The target was an IS200/IS605 family transposase.

Target sequence: MANKSYSLAHTKWMCKYHIVFTPKYRRKEIYNQVRKNLIEIFKRLCKYKGVEIIEGHMMPDHVHMLVAIPPKISVSSFMGYLKGKSSLMIFEKHASLKYKYSNRKFWAEGYYVSTVGLNEATVAKYIREQEAHDQAIDKLSEKEYEDPFNRNGGKKK

Starting minibinder sequence: QDDEDSSSYSSDDEEEIIEAMLLDDAQFLERKVKLAEKLKEEDPEAAEFLIDIIADFLEHVKEELELMENKNDEIAEMLARVEKFVEENQ

In silico complex, binder last:
Amino acid sequence: MANKSYSLAHTKWMCKYHIVFTPKYRRKEIYNQVRKNLIEIFKRLCKYKGVEIIEGHMMPDHVHMLVAIPPKISVSSFMGYLKGKSSLMIFEKHASLKYKYSNRKFWAEGYYVSTVGLNEATVAKYIREQEAHDQAIDKLSEKEYEDPFNRNGGKKK
Amino acid sequence: QDDEDSSSYSSDDEEEIIEAMLLDDAQFLERKVKLAEKLKEEDPEAAEFLIDIIADFLEHVKEELELMENKNDEIAEMLARVEKFVEENQ
């Protein structure tokens, strides 16, 4: 991979994720005015980070989002930002929530995330049918880029 | 415009964008510190709760600043002030 980061200046990307997270203890707090305020807060926070909300669904006890996150922003960075800043903003609007949270957190730690895009089988077939130039296979090959997960178990994807 | 000759997106531009976002977050934290100081007089339980949330977000912003190649001194100083407040009030 000696080609300089020139591809970064002309990089096209599709980085879409399903993300699910919940209030602390899975409390059913996301309804009525809290829900309305959280929706507006999330739209503002995502817009500021250049994150596109493709689909969003707020249930009383969880948030389910399909988002596009620019590659320069890690999922963990985005989630820390979203959960942290939204906690401060929602507290300011709904200070009575302090009496419901014994450990003083609105969101539970952690979240579920999975990538969304072309499935692996479809991508593999596409590459194979193009008479796969070794360069494309080499860039995807774990062997000489080294297994990206080179775990102690010695298995790789 | 004639074209796309200025269309290149450089890593220096990305650093500046991230820096601007971190500055906004640091300023946001300072505003919440002022709110917490006011609340200490009016509703100490609310202030205590707010300070805990400030501490959590502060740690996030500090971690993001540490990832930058050139740490902005103004942002670092703002975060240090927020951190001092949190330490004195937790």

All structures and all effects of sequence changes were computational predictions, not measurements.

## Round 1: D52N

When D52N was introduced into the starting design, predicted binding was essentially unchanged. On the binder's second helix, Asp52 had formed a salt bridge with target Arg104, and the neutral Asn52 still lay against that arginine. The charge therefore seemed dispensable, but the swap was not kept.

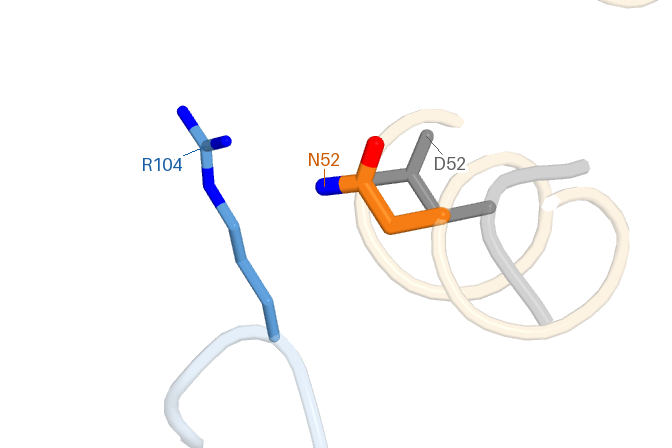
D52N beside target Arg104, with the old side chain in gray, the new one in orange and target residues in blue. Only one of the repeated predictions is pictured each time, with dashes for its possible hydrogen bonds; the description keeps to bonds found in a majority of the models.

## Round 2: F28E

The binder with F28E was expected to bind less avidly than the current lead, still the starting design. Phe28, on the first helix, had rested against target Lys85, Leu88 and Met89, whereas the variant could not be placed reliably. A carboxylate probably suited this largely hydrophobic patch poorly, even with a lysine nearby.

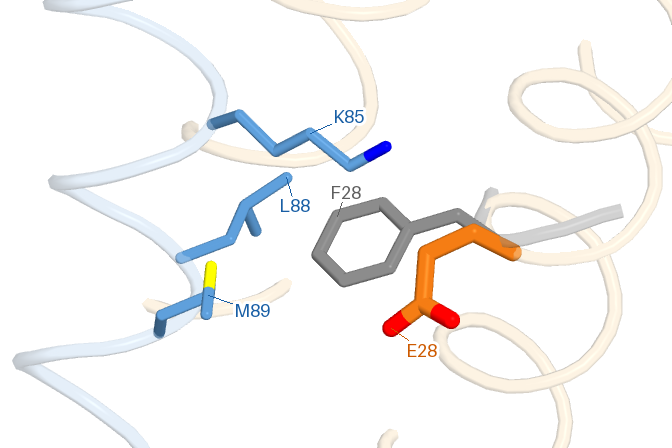
F28E laid onto the earlier pose, with target Lys85, Leu88 and Met89.

## Round 3: E48D

E48D was judged neutral for predicted binding and was not retained. Glu48, on the binder's second helix, had made a salt bridge with target Arg104, which the shorter Asp48 only grazed. As in the first round, losing one ion pair with this arginine appeared to cost little.

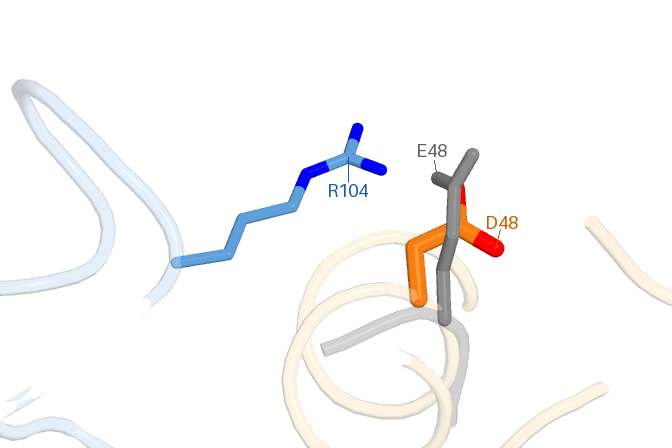
E48D beside target Arg104.

## Round 4: E14I, D25E, F49W and D52F

With E14I, D25E, F49W and D52F, the binder's modelled hold on the target loosened. In the current lead, Glu14 had met target Lys72, while Asp25 and Asp52 had paired with target Lys85 and Arg104, respectively. Binder Phe49 had sat among target Phe91, Lys98, Tyr101 and Arg104. Larger side chains at positions 49 and 52 may have crowded that region, but the variant had no dependable pose and no single swap could be blamed.

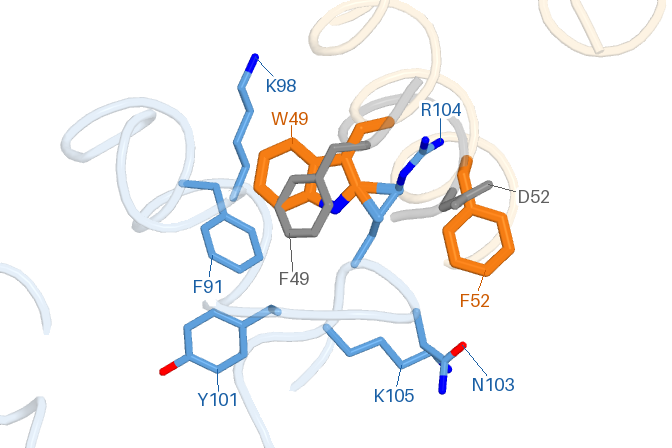
F49W and D52F with target Phe91, Lys98, Tyr101 and Arg104.

## Round 5: F28W, K32R, F49E and E64S

The variant carrying F28W, K32R, F49E and E64S lost predicted strength against the current lead, and its placement was uncertain. The swaps altered two aromatic contact residues of the binder, along with Lys32, which had paired with target Glu92, and Glu64, which had hydrogen-bonded to target Ser77. Putting a charge in place of the ring beside target Phe91 was one plausible cause, though it was not isolated.

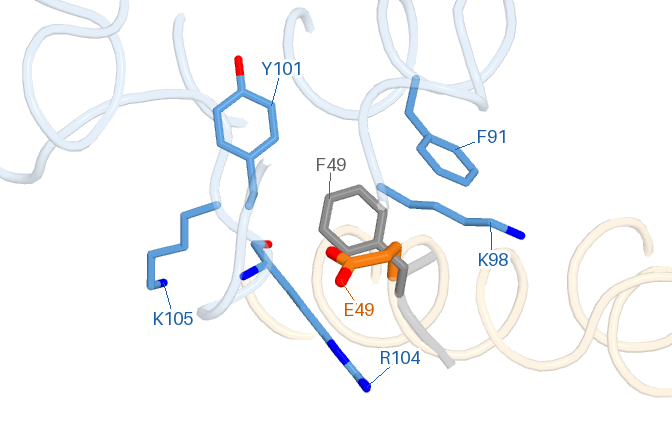
F49E laid onto the earlier pose, with target Phe91, Lys98, Tyr101 and Arg104.

## Round 6: A46F

When A46F was introduced, predicted binding improved, and the variant became the current lead. Ala46, early in the binder's second helix, had contacted only target Lys98, whereas Phe46 also reached target Ala95. The added nonpolar surface apparently outweighed two lost contacts, those of binder Leu50 with target Phe91 and binder Ile53 with target Ser87.

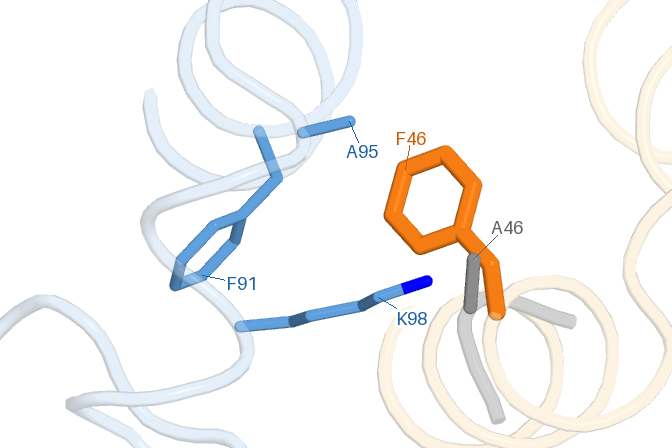
A46F with target Phe91, Ala95 and Lys98.

## Round 7: D24E and L67K

The binder with D24E and L67K was expected to bind more avidly than the current lead, and both swaps were carried forward. On the first helix, Asp24 had contacted target Tyr48 and paired with target Lys85, but Glu24 only brushed them. On the second, Leu67 had lacked a steady partner, whereas Lys67 hydrogen-bonded to target Ser77. That bond offered the readier explanation, although the swaps were not tested separately.

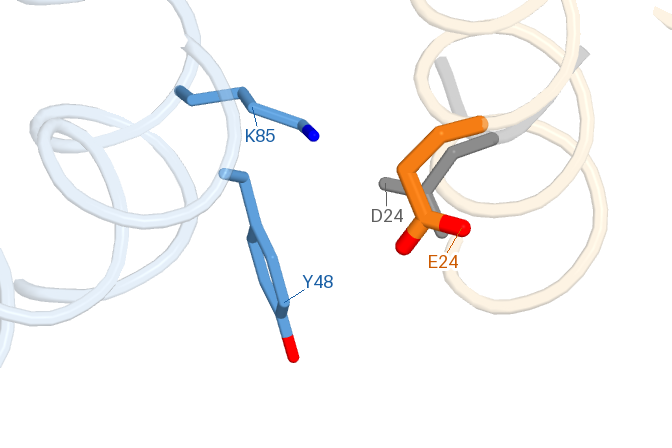
D24E with target Tyr48 and Lys85.

## Round 8: D13E, A20L, L35I and F49E

The combination of D13E, A20L, L35I and F49E was a heavy loser for predicted binding, and it yielded no trustworthy pose. Binder Asp13 and Ala20 had made no steady target contact, and Leu35 had lain against target Glu92. Suspicion again fell on F49E, which removed a ring from target Phe91 and Tyr101, but the accompanying swaps could also have contributed.

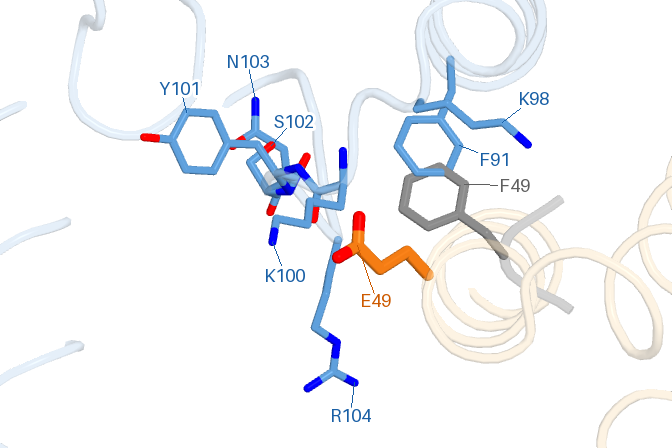
F49E with target Phe91, Lys98, Tyr101 and Arg104.

## Round 9: F49Y and I53L

With F49Y and I53L, both on the second helix, the binder's computed hold loosened. Tyr49 kept contact with target Lys98 but lost target Phe91, Tyr101 and Arg104. Leu53 met target Ser87, Leu88 and Phe91 as Ile53 had, while binder Ile54 parted from target Leu88. Either the added hydroxyl or the altered branching one turn away could have disturbed the fit.

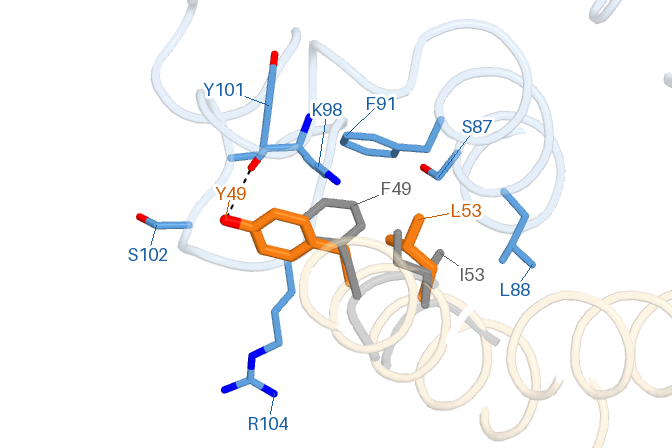
F49Y and I53L with target Ser87, Leu88, Phe91, Lys98, Tyr101 and Arg104.

## Round 10: L35R and D52N

The interaction made by the L35R and D52N variant lost predicted strength against the current lead. Arg35, on the first helix, turned a simple contact with target Glu92 into a salt bridge, and binder Lys32 gained contact with the same glutamate. Binder Asn52 stayed against target Arg104 without an ion pair. Since D52N alone had been neutral in the starting design, L35R was the likelier cause, though the contacts did not show why.

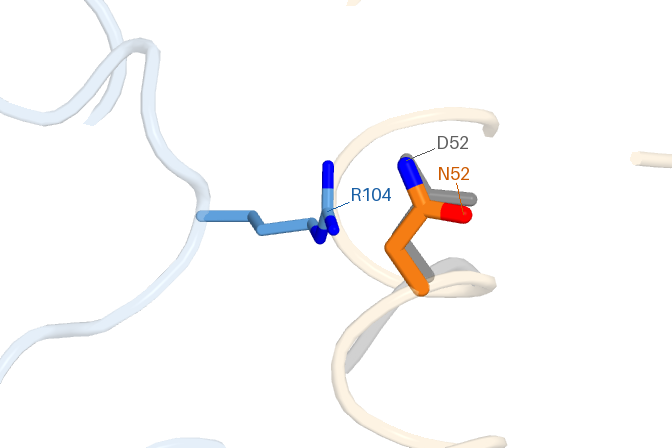
D52N beside target Arg104.

## Round 11: M21E, L35K, F46A and D52N

When M21E, L35K, F46A and D52N were introduced, predicted binding improved. All four were kept, undoing the earlier A46F. On the first helix, Met21 had merely lain against target Lys49, whereas Glu21 formed a salt bridge with it and also contacted target Tyr48. Binder Lys35, Ala46 and Asn52 made only glancing contacts.

The pose also shifted, bringing binder Lys32, Leu39 and Phe49 against target Leu88, Phe91 and Lys105, respectively. Binder Asp25 lost its bridge to target Lys49, and binder Ile54 left target Leu88. The gain may have come from the new charge pair, the repositioning or both.

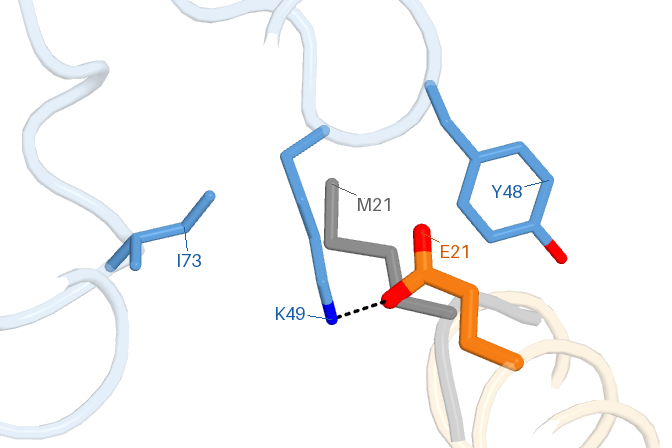
M21E with target Tyr48, Lys49 and Ile73.

## Round 12: D43S and N52L

The binder with D43S and N52L was expected to bind far less avidly than the current lead. In the loop between the helices, Asp43 had lacked a steady partner, and Ser43 only skimmed target Lys98. Leu52 settled against target Asn103, which Asn52 had scarcely reached, while binder Phe49 lost target Arg104 and Lys105. A hydrophobic residue beside this polar target loop may have displaced it, although the loss of charge at position 43 could also have mattered.

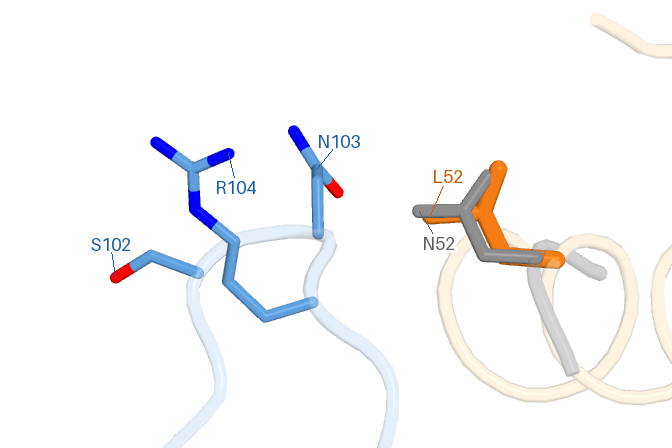
N52L with target Ser102, Asn103 and Arg104.

## Round 13: E14A and F28M

E14A with F28M proved a large setback for predicted binding. Ala14 gave up the contact of Glu14 with target Lys72, and binder Glu24 exchanged a salt bridge to target Lys85 for a hydrogen bond to target Tyr48. Binder Met28 still met target Lys85, Leu88 and Met89. A flexible chain may have filled that patch less well than a ring, but its effect could not be separated from that of E14A.

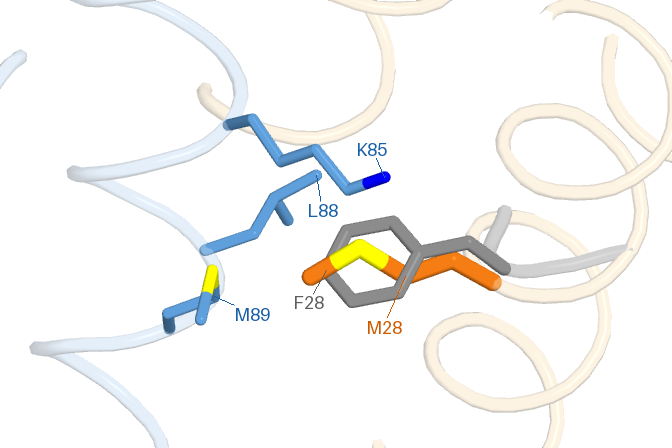
F28M with target Lys85, Leu88 and Met89.

## Round 14: F49Y

With F49Y alone, the binder's predicted hold tightened, and the variant became the current lead. Tyr49 lost target Tyr101 but stayed against target Phe91, Arg104 and Lys105, and it added a hydrogen bond to the backbone of target Phe106. Binder Glu24 again traded target Lys85 for target Tyr48. The hydroxyl probably supplied a polar anchor while preserving the ring's fit. The contrast with round 9 could have reflected the retained Ile53 or the swaps and shifted pose of round 11.

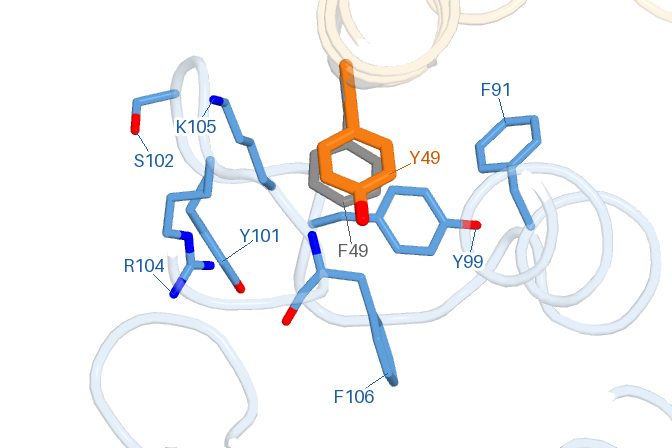
F49Y with target Phe91, Tyr101, Arg104, Lys105 and Phe106.

## Round 15: D3E, S7A, E24Q and L50P

The variant carrying D3E, S7A, E24Q and L50P lost a great deal of predicted strength against the current lead. The contacts did not explain this. Binder loop positions 3 and 7 had no steady partners, Gln24 kept the hydrogen bond to target Tyr48, and Pro50 still met target Phe91. Proline lacks a backbone amide hydrogen and may have destabilized the second helix, but it was not tested alone.

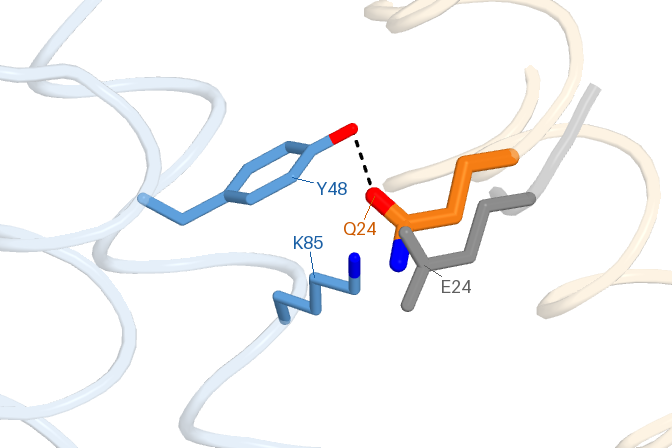
E24Q with target Tyr48 and Lys85.

## Round 16: F28E

When F28E was introduced into the current lead, predicted binding was greatly weakened. As in round 2, removing the ring from target Lys85, Leu88 and Met89 left no credible pose. The gains made elsewhere had apparently not relieved the binder's dependence on this hydrophobic contact.

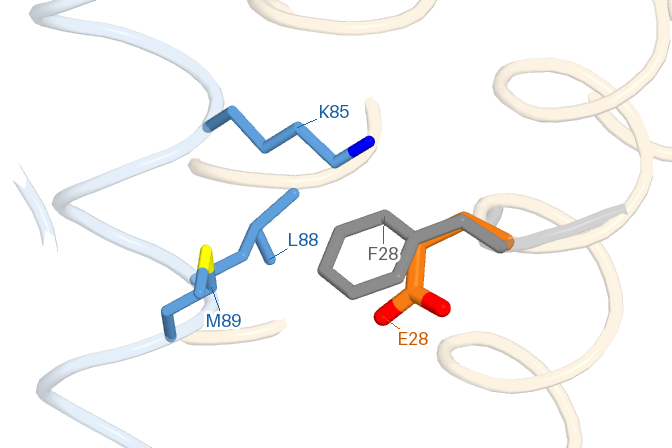
F28E laid onto the current lead's pose, with target Lys85, Leu88 and Met89.

## The resulting design and the target's preferences

The best design came from round 14 and was predicted to bind far better than the start, with a confidently modelled interface. It carried M21E, D24E, L35K, F49Y, D52N and L67K.

Final sequence: QDDEDSSSYSSDDEEEIIEAELLEDAQFLERKVKKAEKLKEEDPEAAEYLINIIADFLEHVKEELEKMENKNDEIAEMLARVEKFVEENQ

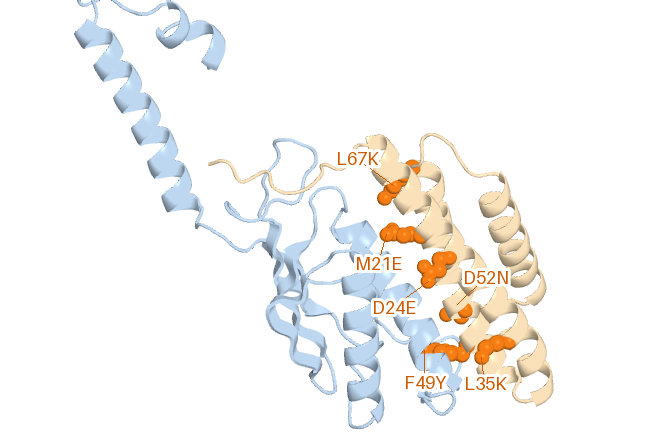
The final complex, with the target in pale blue, the binder in pale orange and side chains that differ from the start as orange spheres.

The predictions favored a hydrophobic core laid across the target helix running from Tyr81 to Phe91. The clearest preferences in the binder were for phenylalanine at position 28, against target Leu88 and Met89, and, in the final pose, tyrosine at 49, reaching target Phe91 and the Phe106 backbone. Binder Leu39, Leu50, Ile53, Phe57 and His60 completed this surface, although none was varied alone.

Around the core, the favored design offered complementary polar groups whose individual contributions were less certain. Acidic binder residues at 21, 25 and 56 paired with target Lys49, Lys85 and Lys105, and lysines at 32 and 35 paired with target Glu92. Binder Glu24 hydrogen-bonded to target Tyr48, as did binder Glu64 and Lys67 to target Ser77. The predictions argued most directly against glutamate at binder position 28. On the weaker evidence of combined swaps, they also disfavored methionine or tryptophan there, glutamate at 49, bulky hydrophobic residues at 52 and proline within the second helix.